Side-chain replacements in a minibinder against pyridoxine/pyridoxamine 5'-phosphate oxidase

The surface covered by the binder comprised a helix bearing exposed leucine, phenylalanine and basic side chains, a proline-containing loop leading into a short helix, an acidic loop with an exposed isoleucine, and a neighbouring strand. It belonged to pyridoxine/pyridoxamine 5'-phosphate oxidase from Vesicomyosocius okutanii subsp. Calyptogena okutanii. The binder was a helical protein of 87 residues.

Target sequence: MKVDLTGLRREFTQSGLNRTDLDNSPFGQFNLWFEQAQKADIIEPSAMSLATSDNNEIGIRTVLLKYFDMYGFVFFTNYNSKKSKELQSNPNVALLFPWLVLERQVKISGYVEKISMLESLKYFSSRPKASQLGSWASQQSSSLSSRKVLLSQFELMKVKFSNGKVPLPDFWGGYRVVPLKIEFWQGRENRLHDRFIYQLNKGKWRIERLAP

Starting binder sequence: MSLREDRRVLARYFSAAELFAMIQIARDAGSLREALEALRELLSGSESGEAAEVVERRARSPEGLEAFLDYLEPYVRRLEALGLFFS

Predicted starting complex, target first:
Amino acid sequence: MKVDLTGLRREFTQSGLNRTDLDNSPFGQFNLWFEQAQKADIIEPSAMSLATSDNNEIGIRTVLLKYFDMYGFVFFTNYNSKKSKELQSNPNVALLFPWLVLERQVKISGYVEKISMLESLKYFSSRPKASQLGSWASQQSSSLSSRKVLLSQFELMKVKFSNGKVPLPDFWGGYRVVPLKIEFWQGRENRLHDRFIYQLNKGKWRIERLAP
Amino acid sequence: MSLREDRRVLARYFSAAELFAMIQIARDAGSLREALEALRELLSGSESGEAAEVVERRARSPEGLEAFLDYLEPYVRRLEALGLFFS
């Protein structure tokens, strides 16, 4: 059976993006757009698609951005997951933030670095106890979980660590996506979308306008 | 502070799975006092007090807490449907 989706196309309504509006830093520009996404009716502005490869297949899934700075974009995961195994084989990645309500996309190309155990411990230790317990109770992407299984695992971890610090699990930690290219895409009428790319060159970011 | 903003504060610190567990623990408590005590323990160790402030503000009455938990539940379900329950 064929499902035809051609009639579902939206017309873009935004006024556009001009070069003079851009921050000199892509991180400043991303922060501005992220703040605007938070104010918009977007259920999870931090949700991003992460594309990975093991040099044979390409994998993609949605993950949540936990923080970013001038060094990159950080997410946390189970190190035993399929995505983590792909990253160990090939560190090159792409990220996509699909802020469709604003007719915007941010695309990031770069490579990952595994956050050191010390850095993961600092982040983990800064989290509230429920977040730490959740890291222990969570299942890998390969597990089938029901809400009852999760709740029982969470309660077990709560009891297990009731009288002490919650330790960093060996299987849990972060990856930093170190950006080499960051593209800001703004929809507008007549499909003449505005596209600007920041590219890192000798420690400095250069901005170029791309064709629609 | 709006419910949407309070949810976004909690989302900085907790996954959908962790919020689900916190909701169930709070609802299983026998009183507002017991729910707040349980939530305070789960918030312990935070470097940011803003998540604790949200819970304190919303848990000033049983009705306030229940309304906030009811507000969080659809968000948790949406993240679960997107495969983001454990993210």

All structures were predicted, and every outcome came from comparing modelled interfaces rather than from measurement. Each step made several replacements in the incumbent, the best binder up to that point.

The first step was Y13W/I25T/L84N, and the prediction was weaker binding. Tryptophan kept the tyrosine's contacts with target R127, P128 and S131. Binder I25 had rested against target F154 and E155, whereas the smaller, polar threonine only grazed E155 and K158. Asparagine at binder position 84 retained target T62 and L64 but lost V63. Reduced hydrophobic contact at these two positions was a plausible cause, and the starting design was kept.

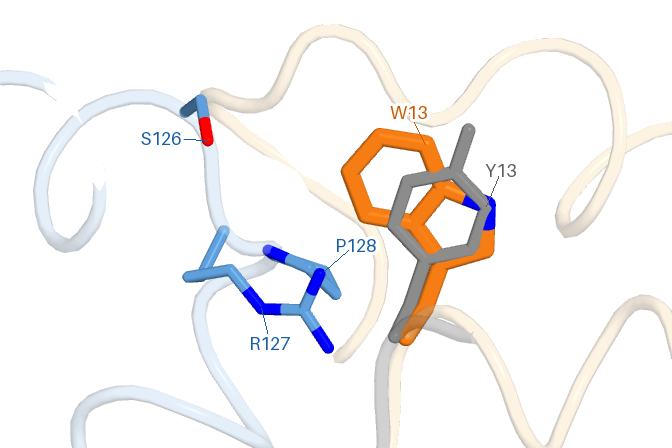
Y13W beside target S126, R127 and P128, with the old side chain in gray, the new one in orange and target residues in blue. Only one of the repeated predictions is pictured each time, with dashes for its possible hydrogen bonds; the text follows the consensus of the predictions, so the two can differ.

When S15T/A21V/E41D/S46E was introduced, predicted binding held about steady, and the incumbent stayed. In binder helix 2, A21 had reached only target F154, while valine also met L150 and L151. Binder D41 preserved the salt bridge to target K129, and neither T15 nor E46 made lasting contact. Binder Y13, A17 and M22 each lost some packing, which may have offset the valine's gain.

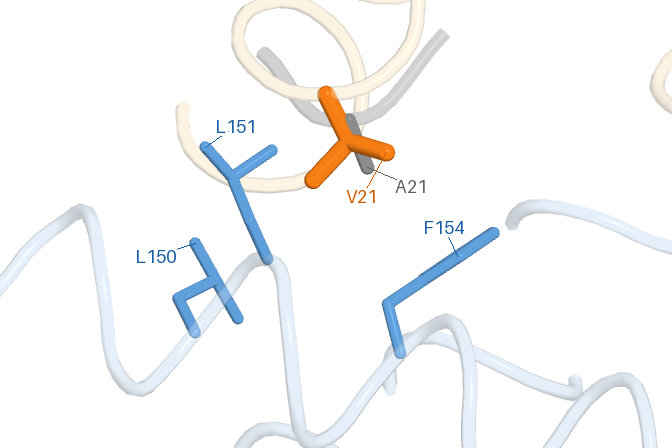
A21V with target L150, L151 and F154.

A21V/A38Q/S46E/A52R in the binder strengthened modelled binding and gave a new incumbent. Valine again spanned target L150, L151 and F154, a nonpolar patch suited to its branched side chain, although binder A17 and I25 ceded packing there. The new binder Q38 brushed target K158, while E46 and R52 had no stable partner. Because A21V and S46E had also appeared in the neutral second step, the gain could not be assigned to valine alone.

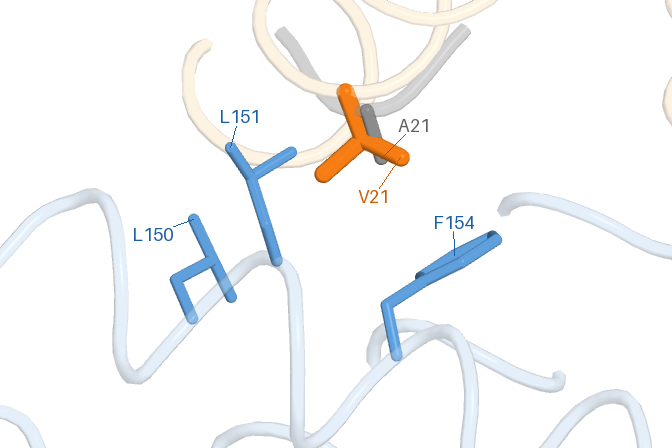
A21V against the target patch of L150, L151 and F154.

Under the F14Q/E47S variant, interaction with the target was predicted to be disfavoured. The ring of binder F14, in the loop after helix 1, had lain against target P128, A130 and S131, a surface that glutamine only skimmed. Binder S47 kept the contact with target S126, but binder L42 lost a backbone hydrogen bond to target K129. Removal of the ring seemed the likelier cause, and the pair was discarded.

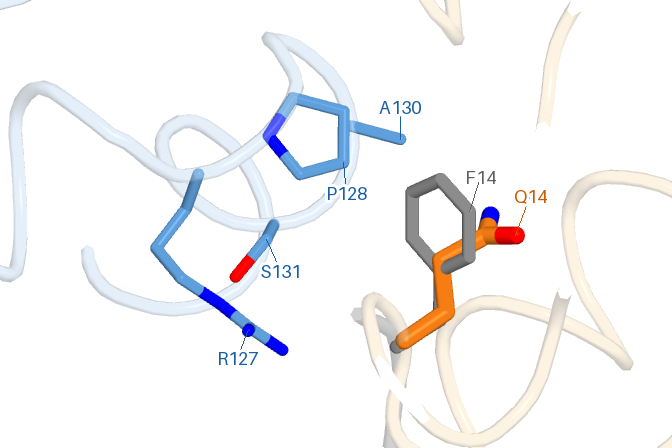
F14Q near target R127, P128, A130 and S131.

For E18D/Y75R/S87Q, the computed call was worse. The shorter aspartate in binder helix 2 held target S131 but no longer reached G134. Binder R75 formed a salt bridge with target E44, and the terminal Q87 hydrogen-bonded to the backbone of target T62 and L64. However, binder R4 and R8 lost hydrogen bonds to the backbone of target A40 and I42. The new polar contacts apparently did not repay the losses, and the incumbent stood.

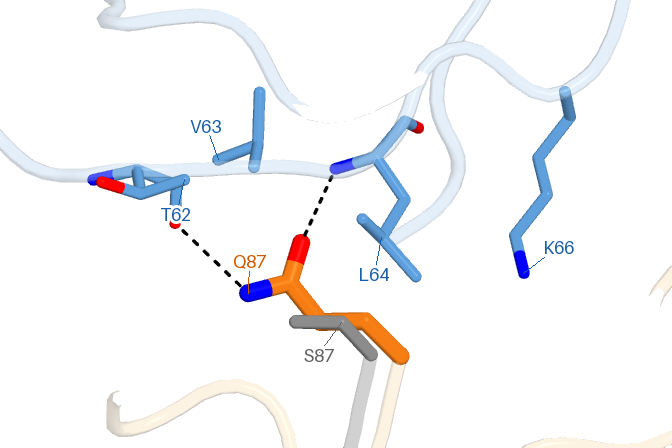
S87Q alongside target T62, V63, L64 and K66.

When E47I/Y75R/L79A/S87A was introduced, predicted binding declined sharply, and the set was rejected. In binder helix 5, Y75 had covered target I43 and hydrogen-bonded to E44, but this time arginine merely grazed target M1. Contacts at the other replaced positions changed little, while binder R4 and R8 again lost their hydrogen bonds. Removing both a ring and a nearby leucine may have loosened helix 5 from the acidic loop.

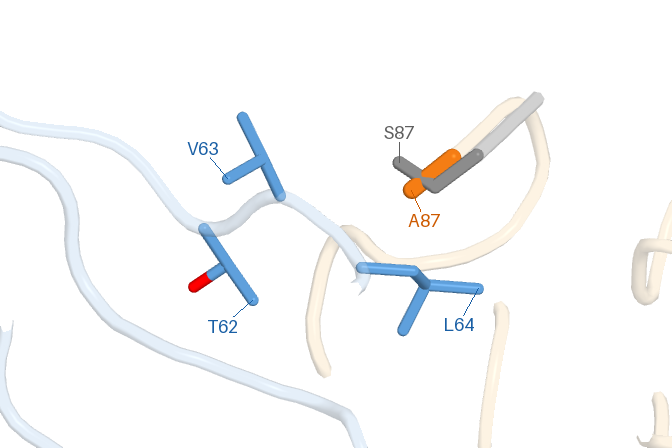
S87A next to target T62, V63 and L64.

R8V/E47H in the binder left modelled binding essentially as it was and was not adopted. In helix 1, R8 had hydrogen-bonded to the backbone of target A40 and I42 and leaned on P45. Valine, whose side chain cannot donate such bonds, made only light contact with target Q38. Binder H47 stayed against target S126. The arginine's bonds thus appeared dispensable, or were balanced by new packing from binder R4, E80 and F86.

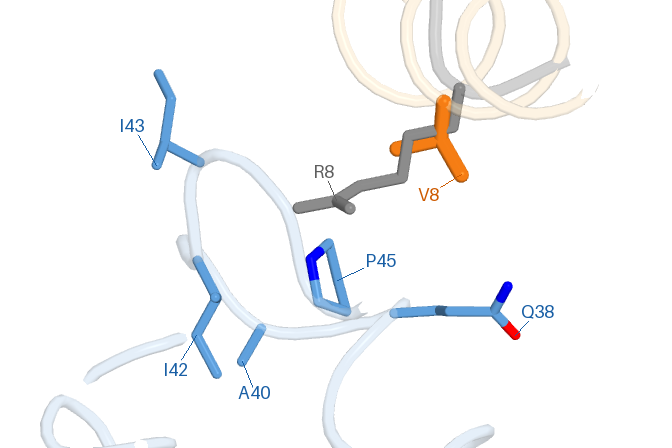
R8V with target Q38, A40, I42, I43 and P45.

Under E18N/L43K/S44D/L84A, binding was predicted to be strongly disfavoured, and the variant was dropped. The binder could no longer be placed reliably, so its new contacts were unknown. In the incumbent, E18 had lain against target S131 and G134, L43 had brushed target P128, S44 had shared a backbone hydrogen bond with target K129, and L84 had met target T62. Disturbing these supports together may have undone the fit.

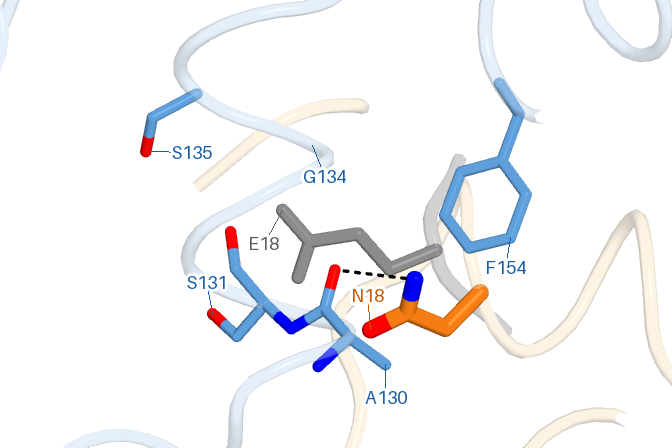
E18N and target A130, S131, G134, S135 and F154.

The computed call on Y13Q/A17I/F20V was far worse, with no dependable binding arrangement, and the incumbent remained. Binder Y13 had covered target R127 and P128, A17 had sat at the edge of target L150, and F20 had rested on target R147 and L151. Losing the broad faces of two aromatic rings could have been responsible, as could crowding by isoleucine.

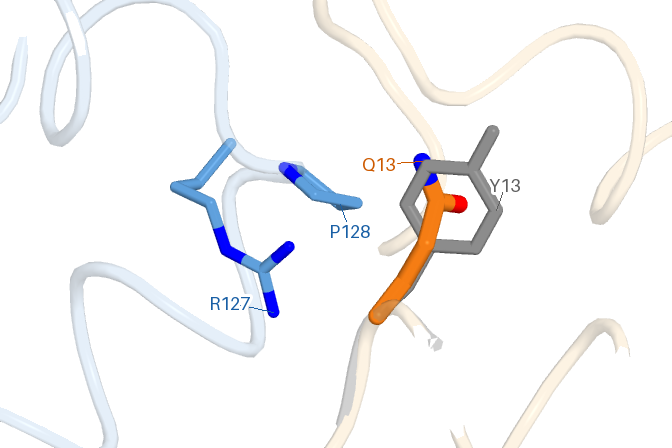
Y13Q beside target R127 and P128.

When R4H/L82D/S87D entered the incumbent, expected binding declined, so the replacements were not kept. Histidine lost the hydrogen bonds from binder R4 to the backbone of target K39 and A40. Binder D82 gave up the leucine's packing against target I43, while D87 gained a salt bridge to target K83. Exchanging a hydrophobic contact for a negative charge near an already acidic loop probably contributed.

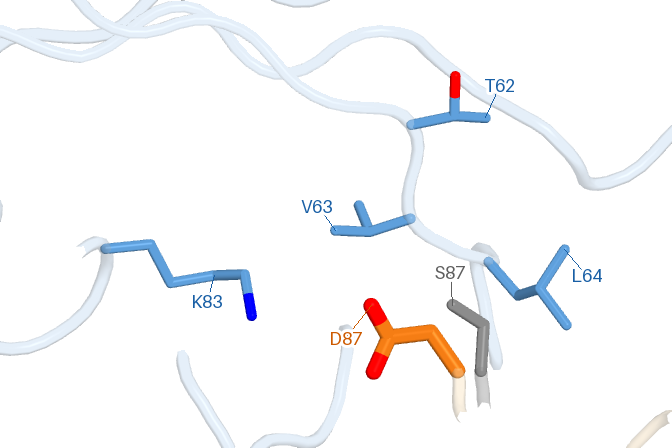
S87D with target T62, V63, L64 and K83.

S2T/E41D in the binder slightly strengthened predicted binding and was carried forward. Binder position 2 had no persistent contact before or after. In helix 3, aspartate maintained the glutamate's salt bridge to target K129 with a shorter side chain, and elsewhere binder L84 picked up target V63. These contacts did not clearly explain the small gain.

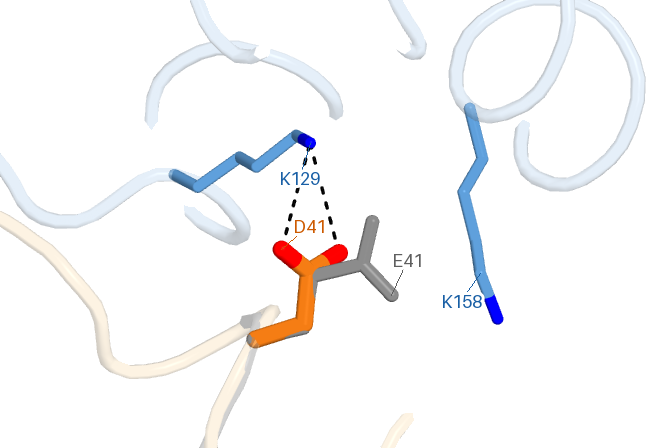
E41D near target K129 and K158.

Under L43V/P62E/S87A, the modelled interaction was favoured, and this variant became the incumbent. The replaced sites themselves offered little explanation: binder V43 still only brushed target P128, E62 lay off the interface, and A87 met target L64 as serine had. Elsewhere, binder Q38 gained a hydrogen bond to target K158, and binder I25 and L79 settled against target F154 and I43, respectively, although binder R4 and Y75 lost hydrogen bonds. The benefit may have come from a small shift in seating.

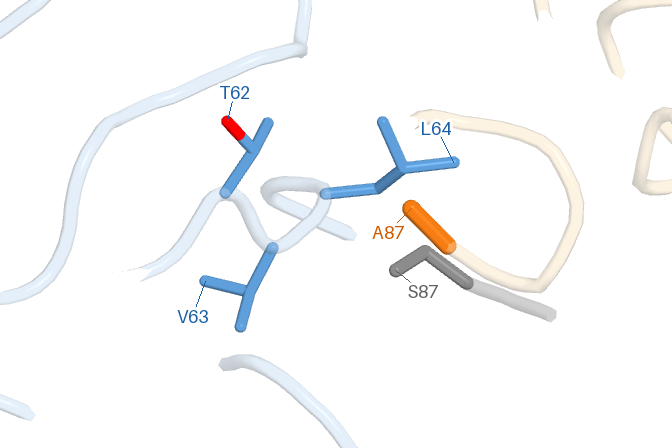
S87A alongside target T62, V63 and L64.

For R4E/Y13H/Q24F/L42R, the prediction was far worse, and the variant, which lacked a reliable placement, was set aside. Binder R4 had been marginal, whereas Y13 had contacted target R127 and P128, and Q24 target L151. Binder L42, in helix 3, had nestled against target A130 and F154. A charged arginine in that nonpolar space was a plausible cause, though it was not tested alone.

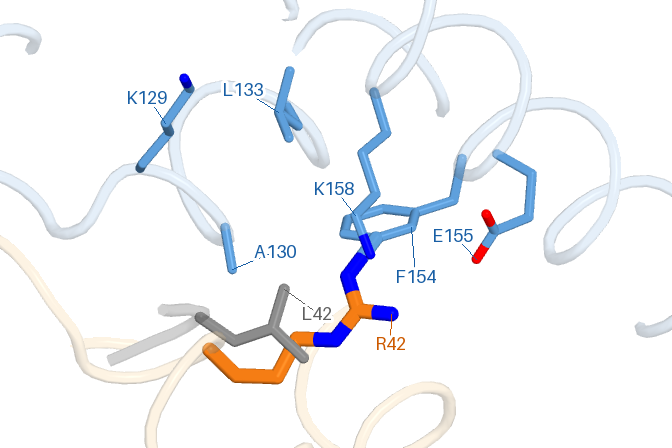
L42R among target K129, A130, L133, F154, E155 and K158.

When M22Y/I25W/L42I/E47S was introduced, computed binding fell steeply, and the incumbent was retained. Tyrosine lost the contact of binder M22 with target A130, and binder I42 kept backbone hydrogen bonding but no longer reached target F154. Binder W25 spread over target F154, E155 and K158, and both it and S47 added hydrogen bonds. The two bulky rings and the altered branching at position 42 may have spoiled the close fit of helices 2 and 3.

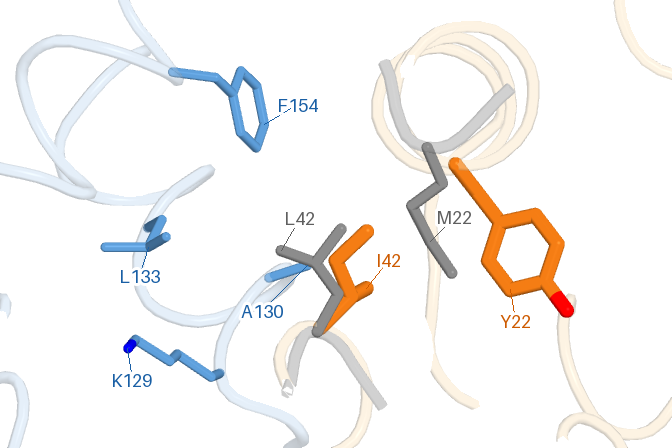
L42I and M22Y with target K129, A130, L133 and F154.

V21A/D41A in the binder left predicted binding about the same and did not displace the incumbent. Binder A21 kept target F154 but lost L150 and L151, and A41 could not form the salt bridge to target K129. Meanwhile, binder A17 regained target L150, and binder R4 and Y75 recovered hydrogen bonds. Neither the valine nor the salt bridge appeared essential, perhaps because other residues compensated.

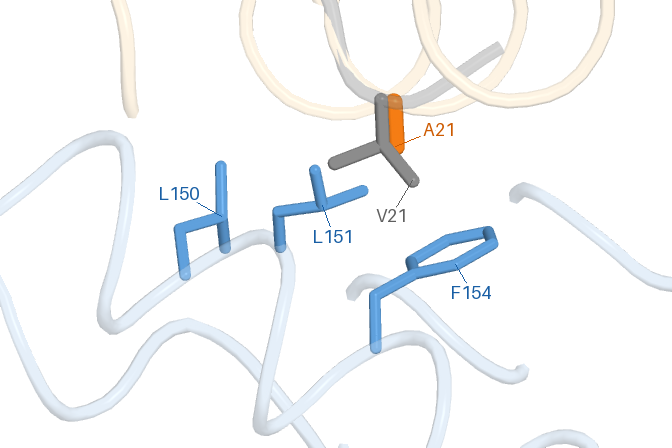
V21A facing target L150, L151 and F154.

The best design was the incumbent from the twelfth step. It carried S2T/A21V/A38Q/E41D/L43V/S46E/A52R/P62E/S87A, had a confidently modelled interface, and was predicted to bind far better than the starting design.

Final binder sequence: MTLREDRRVLARYFSAAELFVMIQIARDAGSLREALEQLRDLVSGEESGEAREVVERRARSEEGLEAFLDYLEPYVRRLEALGLFFA

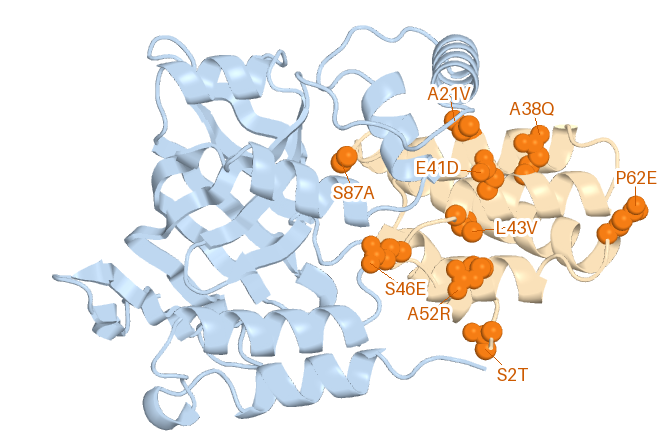
The whole final complex, with the target in pale blue, the binder in pale orange and side chains that differ from the start as orange spheres.

Overall, the predictions favoured close nonpolar packing at several sites, although grouped replacements left individual roles as inferences. Binder Y13 and F14 supplied aromatic rings around target P128. Binder F20, V21, I25 and L42 covered the target helix from R147 to F154, with alanine also tolerated at position 21. Binder E18 and M22 provided long, flexible side chains at target A130, S131 and G134, beside backbone hydrogen bonds from binder L42 and S44. Binder Y75, L79 and L82 offered hydrophobic surface to target I43, and binder L84 did so at the adjacent strand. Among the polar contacts, the best design paired binder Q38 with target K158 and binder D41 with target K129, though the latter pairing seemed optional.

The predictions disfavoured variants that removed the binder's interface rings, placed charge at positions 42 or 82, shortened residues 18 or 84, or put bulky aromatics at 22 and 25. Added hydrogen bonds and salt bridges did not rescue variants that gave up this packing.